# Reading a minibinder interface on methionine–tRNA ligase

Bacterial methionine–tRNA ligase is the enzyme that attaches methionine to its transfer RNA. The target here was a short sequence from it, possibly a single domain. The binding site ran from a helix near the N-terminus across several strands and their neighbouring loops, and it mixed hydrophobic side chains with charged ones.

Target sequence: MISIEDFLRVELRVAVIKHAEPHPNADKLLVLKIDAGDGNQERQIVAGIKNYYTPEELIGKQIVIVNNLAPSVIRGVESQGMLLAAKDAEKLAILTTEKNVQPGSGIQ

The binder was a helical miniprotein of 89 residues that faced this site mainly with helices 1, 2 and 4.

Starting sequence: SEEALKELEALQDEMFDELEKSDDPYADIYLVRGGPMFSGAKQKLENGVNVDVKAFYKKIKEAIKDPEKFQQLFNEMLIAFIEYQEENQ

Computed backbone of the complex, before any changes:
Amino acid sequence: MISIEDFLRVELRVAVIKHAEPHPNADKLLVLKIDAGDGNQERQIVAGIKNYYTPEELIGKQIVIVNNLAPSVIRGVESQGMLLAAKDAEKLAILTTEKNVQPGSGIQ
Amino acid sequence: SEEALKELEALQDEMFDELEKSDDPYADIYLVRGGPMFSGAKQKLENGVNVDVKAFYKKIKEAIKDPEKFQQLFNEMLIAFIEYQEENQ
Repeated sequence: MISIEDFLRVELRVAVIKHAEPHPNADKLLVLKIDAGDGNQERQIVAGIKNYYTPEELIGKQIVIVNNLAPSVIRGVESQGMLLAAKDAEKLAILTTEKNVQPGSGIQ
Repeated sequence: SEEALKELEALQDEMFDELEKSDDPYADIYLVRGGPMFSGAKQKLENGVNVDVKAFYKKIKEAIKDPEKFQQLFNEMLIAFIEYQEENQ
């Protein structure tokens, strides 16, 4: 069980996928370039969605990310956040906005 | 210590190699979320915080046997690490 204060520590944002490609060192992963409202810079994240989505269908899709996750290195590629998805043993669905909003918009 | 950091990195490489070869339908999730979990432990060690690397690794290895247990562990570690960064920054 978590408190409301614990939840408020996690910063969620909307981002837009600008580019997606296979991870060079991991067959299950994609490397995404996203616009998270960071001004002039695209952000890179690693996502475990390659078996469920083609890179082409992801371009332009709005996603939800954990914005204040410390950078990590996953199989040699830096990840600066984490996209949210719903998953069971057979299916994965990324979380998206019902209507488009500005990249970097907060989630309440 | 430098020895604890080397051990942590070796164990991370071992776990990621196993997950890359795994047929577990959740292996991709474990790979992606394992990165932040190991990065958090590395940062604590670099800042002189005592981390029992073998116990940390064992906890994760047990958790990857069950997606619900892994989700609970990841959520707990994420919140704890964000608190750590806020208090030490």

Each variant was built on the best design so far, called the working design, and compared with it. Nothing was measured in a lab: the structures and the outcomes were all computed predictions.

## Helices 1 and 2 against the loops, helix 4 against the helix

The first variant carried E20K, and its predicted affinity for the target worsened. The binder's Glu20 had rested against the target's Ala26 and made backbone-mediated hydrogen bonds with Asp27 and Lys28. It also sat close to the negative charge of that aspartate, which made lysine look reasonable on paper. The variant could not be placed reliably on the target, so any explanation was tentative, but the target's nearby Lys28 and Arg75 may have made another positive charge unwelcome. Glu20 stayed.

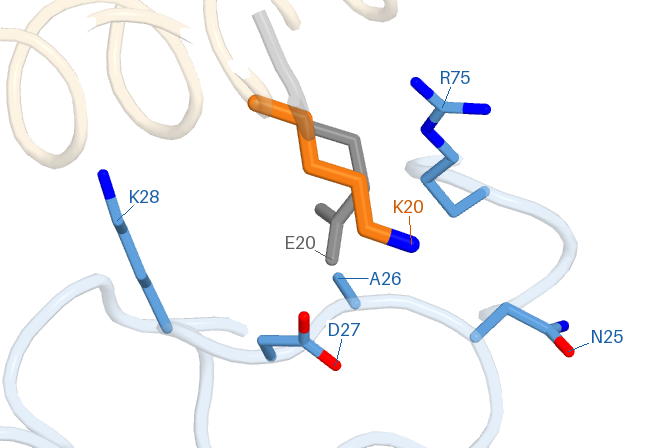
E20K, with the old side chain in gray, the new one in orange, and target residues including Ala26, Asp27, Lys28 and Arg75 in blue. Each close-up shows one of several predicted models, with close polar atoms joined by dashes; the description keeps to bonds found in a majority of the models.

Under V32L/E83Y, modelled affinity held about steady. In helix 2, Val32 had touched the target's Leu29, Val46 and Ala47, whereas the longer leucine touched Ala47 and Leu83. In helix 4, Glu83 had formed a salt bridge with the target's Arg9 while lying near the like charge of Asp6. Tyrosine packed against both and hydrogen-bonded to them. The mutations could each have been neutral or could have cancelled out, and neither was kept.

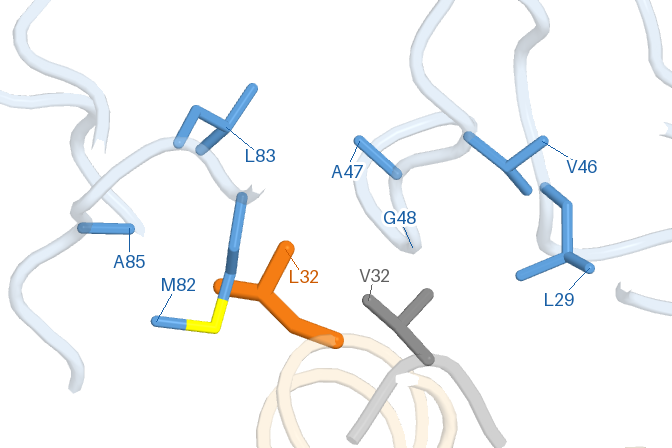
V32L among the target's Leu29, Val46, Ala47 and Leu83.

Next came D28G/A41V, which was predicted to enhance binding. Asp28 in helix 2 had pressed against the target's Lys28 and Gly48, and glycine only grazed that surface. Binder position 41 made no lasting target contact as either alanine or valine. Elsewhere, the binder's Leu19 gained a backbone hydrogen bond to the target's Lys28, and the binder's Phe81 settled against the target's Ala70. Removing the aspartate may have let the binder seat better, though valine could have helped indirectly, and no variant separated the two. Both entered the working design.

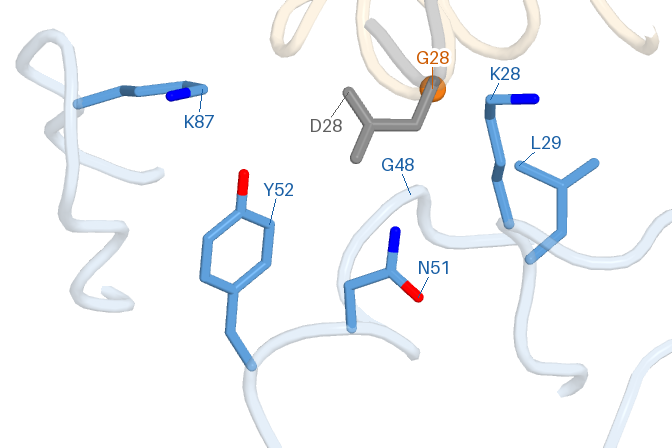
D28G beside the target's Lys28, Leu29 and Gly48.

Computed binding after F16Y was worse than that of the working design. Either ring in helix 1 lay against the target's Arg75, so the local contact explained little. Farther off, the binder's Val32 picked up the target's Ile74, but its Leu19, Ile29 and Arg33 lost their respective contacts with the target's Lys28, Lys87 and Met82. The added hydroxyl may have nudged the whole pose, and phenylalanine was retained.

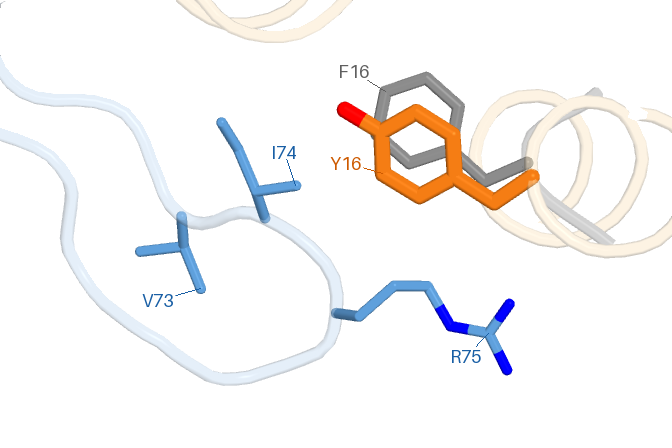
F16Y next to the target's Val73, Ile74 and Arg75.

With Y26T, the binder was expected to hold the target less firmly. Tyr26, at the start of helix 2, had leaned on the target's Lys87. Threonine did too, but the binder's Leu19 and Arg33 again let go of the target's Lys28 and Met82. An aromatic ring offers a broad face to the long carbon chain of a lysine, and the small, branched threonine was probably a poor substitute. The tyrosine stayed.

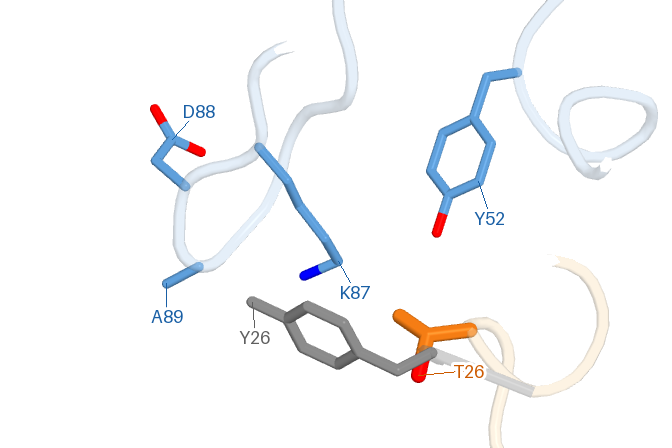
Y26T near the target's Tyr52, Lys87 and Asp88.

The complex bearing G35S/E83N was predicted to be looser than that of the working design. Gly35 in helix 2 had only brushed the target's Ser72 and Ile74, while serine hydrogen-bonded to the former and packed against the latter. The binder's Asn83 escaped the repulsion from the target's Asp6 but traded the salt bridge to Arg9 for a hydrogen bond, and the binder's Glu86 lost its own bridge to that arginine. Either crowding at position 35 or weaker charge pairing could have been responsible, and both mutations were dropped.

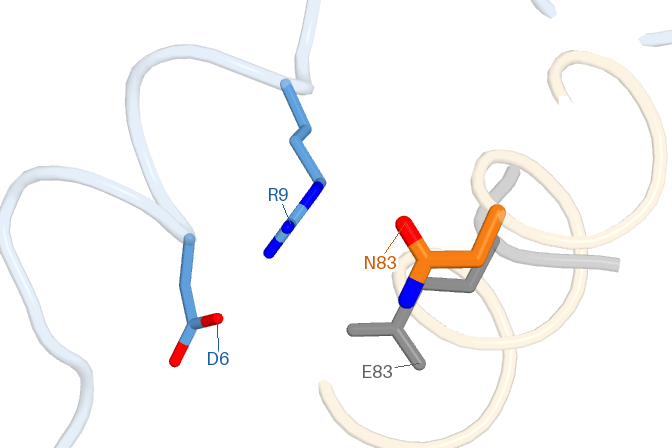
E83N facing the target's Asp6 and Arg9.

The next variant carried G28R/V32F, and predicted affinity worsened sharply. The binder's Gly28 had skimmed the target's Lys28, Leu29 and Gly48, while its Val32, a helical turn away, sat on the target's Val46 and Ala47. The variant gave no trustworthy pose from which to read new contacts. Two bulky side chains on this face plausibly left the helix no room to lie down, though the blame could not be divided between them. The pair was discarded.

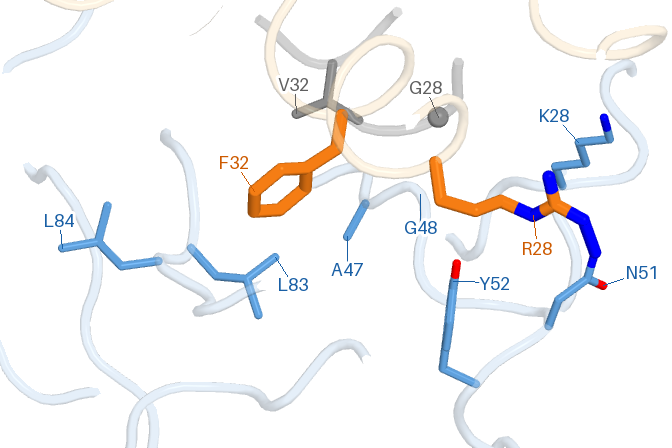
G28R/V32F with the target's Lys28, Ala47, Gly48, Tyr52 and Leu83.

Under G35P, computed affinity fell steeply. Glycine had lain lightly against the target's Ser72 and Ile74, and with proline the binder's placement became uncertain. Proline lacks the backbone amide hydrogen that a helix relies on, so it may have distorted helix 2 as well as adding bulk in a tight spot. Glycine remained.

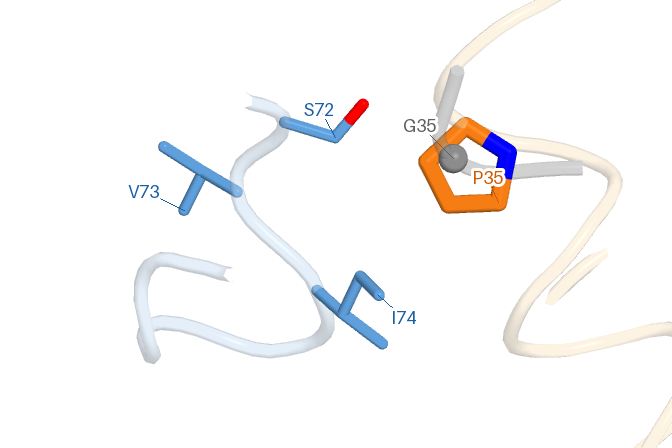
G35P alongside the target's Ser72, Val73 and Ile74.

## The target's Asp6–Arg9 pair and Leu29 patch

E83K came next, and the prediction was greatly enhanced binding. The binder's Glu83 had been attracted to the target's Arg9 and repelled by its Asp6. Lysine reversed the arrangement, forming a salt bridge with that aspartate while still packing against the arginine despite their like charges. The trade may have paid because the target's Arg9 already had a partner in the binder's Glu86, so both target charges were now matched. E83K joined the working design.

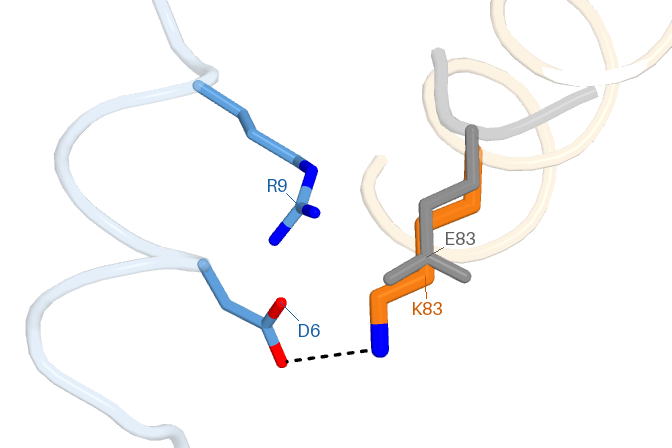
E83K with the target's Asp6 and Arg9.

Modelled binding after L31S was on par with that of the working design. Leucine and serine at this helix 2 position both touched the target's Leu29. The binder's Phe16 gained a backbone hydrogen bond to the target's Arg75, and the binder's Glu20 met the target's Asp27, while its Arg33 parted from the target's Met82. Leucine's bulk apparently added little, or these shifts made up for its loss. The mutation was not carried forward.

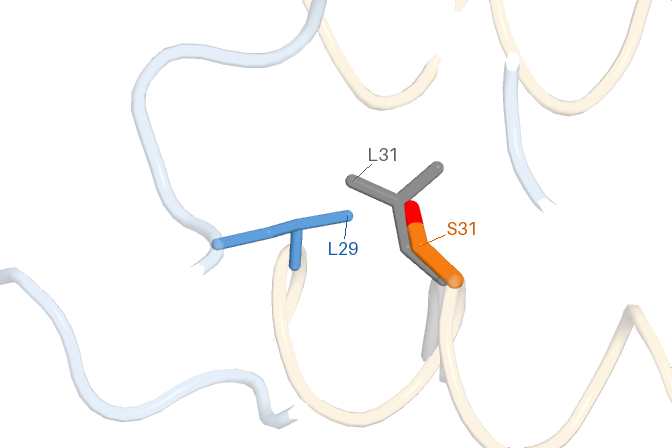
L31S beside the target's Leu29.

With K83H, the binder was predicted to hold the target far less firmly. Histidine still lay against the target's Arg9, but the salt bridge to Asp6 became an ordinary hydrogen bond. Histidine is shorter than lysine and mostly uncharged at neutral pH, which suggested that this spot called for a positive charge with enough reach, beyond mere polarity. Lysine kept its place.

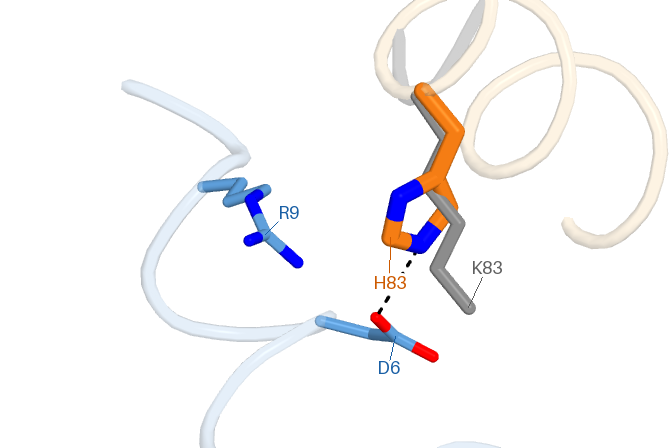
K83H opposite the target's Asp6 and Arg9.

The complex bearing L31M was computed to be tighter than that of the working design. Methionine preserved leucine's contact with the target's Leu29 and also reached Arg75. The binder's Gln12 gained a hydrogen bond to the backbone of the target's Val73, although the binder's Arg33 lost the target's Met82. Since shrinking this side chain had made little difference, the benefit probably came from a long, flexible chain spanning two target loops. L31M was adopted.

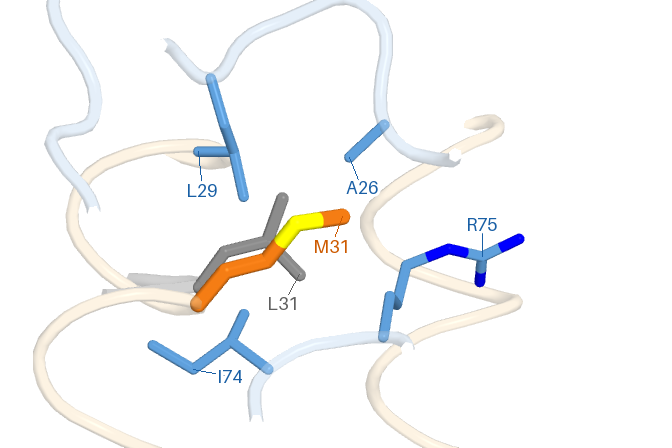
L31M among the target's Ala26, Leu29, Ile74 and Arg75.

## The hydrophobic face of helix 4 and the loop contacts of helices 1 and 2

The following variant carried I82N, and its expected affinity was much worse. Ile82 in helix 4 had nestled against the target's Arg9 and Val10, whereas asparagine made no persistent contact. The binder's Pro36 and Phe74 also came away from the target's Ser72 and Met82, respectively. New hydrogen bonds from the binder's Pro25 and Tyr26 apparently could not replace the lost nonpolar packing, and isoleucine stayed.

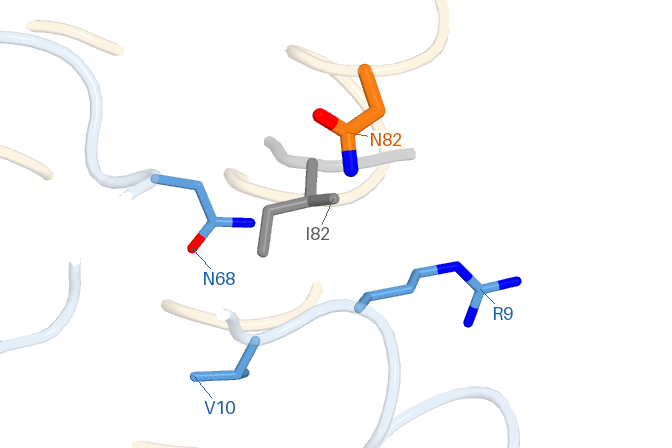
I82N near the target's Arg9, Val10 and Asn68.

Under E20D, predicted affinity went down. Aspartate kept glutamate's contacts with the target's Ala26, Asp27, Lys28 and Arg75, and even added a salt bridge to the arginine, so the local contacts did not explain the result. The shorter side chain may have pulled helix 1 out of position, since the binder's Gln12 and Leu19 lost their hydrogen bonds to the target's Val73 and Lys28. The working design kept glutamate.

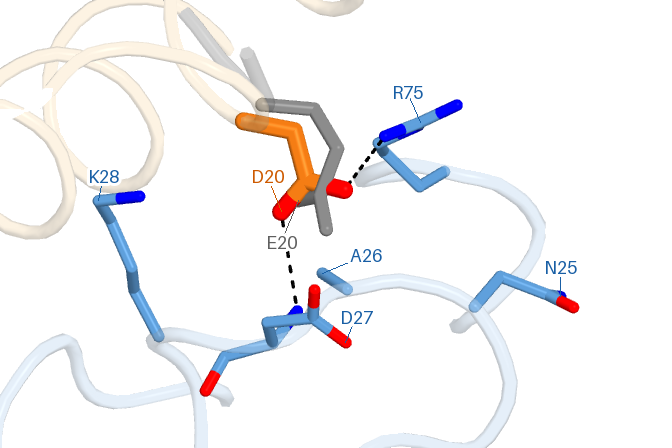
E20D with the target's Ala26, Asp27, Lys28 and Arg75.

Then came G35H, which was predicted to reduce binding severely. Where glycine had made only glancing contact, histidine packed against the target's Ile74 and hydrogen-bonded to the backbone of Val73. In helix 1, however, Gln12, Phe16 and Glu20 lost their respective contacts with the target's Val73, Ile74 and Arg75. The ring seemed to win its own contacts by displacing others, consistent with a position that had little room for a side chain. It was not kept.

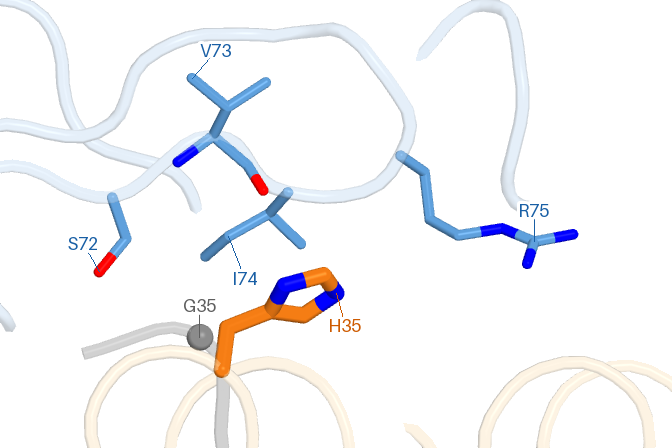
G35H beside the target's Ser72, Val73, Ile74 and Arg75.

Computed binding after P36H was weaker than that of the working design. Pro36 in helix 2 had rested on the target's Leu69 and Ser72. Histidine kept both and added hydrogen bonds to the target's Ser79 and the backbone of Ala70 and Gly81, while the binder's Gln12 lost its bond to the target's Val73. The richer contacts did not account for the outcome, though burying a polar ring can cost more than its hydrogen bonds repay. Proline was retained.

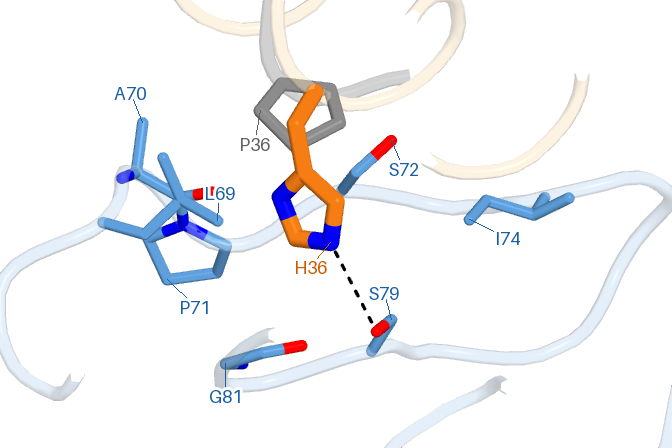
P36H among the target's Leu69, Ala70, Ser72, Ser79 and Gly81.

With L78P, the modelled binder held the target much less firmly. Leu78 had packed against the target's Val10, and proline found no stable contact. A turn away, the binder's Phe74 lost the target's Leu69 and Met82. Proline probably disturbed helix 4 in addition to removing a hydrophobic side chain, and the mutation was set aside.

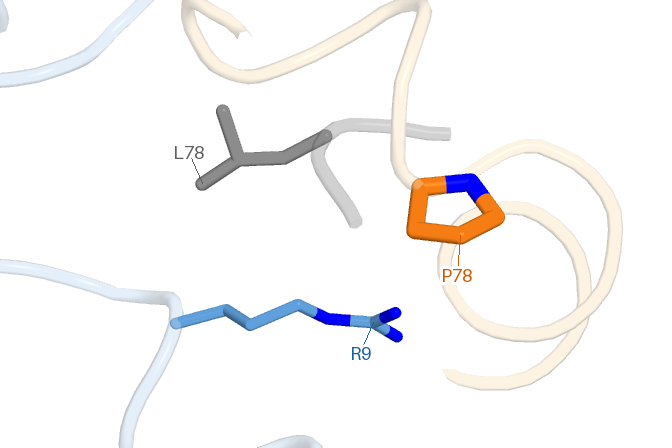
L78P near the target's Arg9, with the old binder laid onto the new pose.

## The whole interface

The best design overall carried D28G/L31M/A41V/E83K. Its interface was modelled with confidence, and its predicted binding was far better than that of the starting design.

Final sequence: SEEALKELEALQDEMFDELEKSDDPYAGIYMVRGGPMFSGVKQKLENGVNVDVKAFYKKIKEAIKDPEKFQQLFNEMLIAFIKYQEENQ

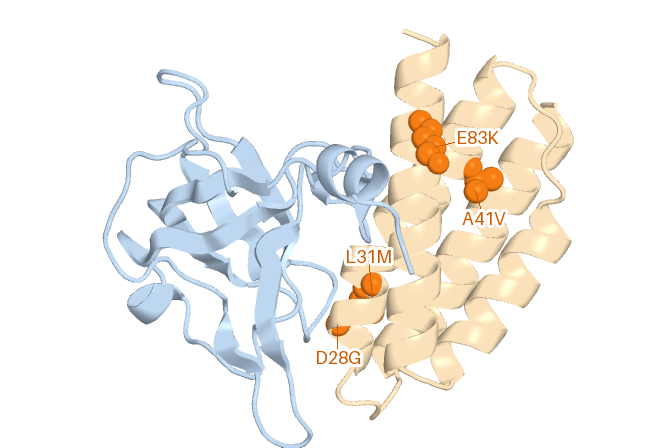
The final complex, with the target in pale blue, the binder in pale orange and the side chains that differ from the start as orange spheres.

On binder helix 4, the predictions favored hydrophobic packing next to matched charges. Leu78 and Ile82 covered the target's Val10, and the binder's Phe74 lay on the target's Leu69 and Met82. Lysine at position 83 paired with the target's Asp6, and glutamate at 86 with its Arg9.

On helix 2, they favored an aromatic ring at 26, a long, flexible methionine at 31, a modest aliphatic side chain at 32, glycine at 35 and proline at 36. Glycine at 28 also belonged to the best design, though it was only introduced together with valine at 41. On helix 1, they preferred phenylalanine at 16 against the target's Ile74 and Arg75, and glutamate at 20 over either aspartate or lysine.

The changes to avoid, by these predictions, were added bulk along the close-fitting face of helix 2, new prolines within helices, a polar replacement for the binder's Ile82 and loss of the positive charge at 83. Extra hydrogen bonds alone were a poor guide, as several variants gained them locally while losing contacts elsewhere and were predicted to bind less well.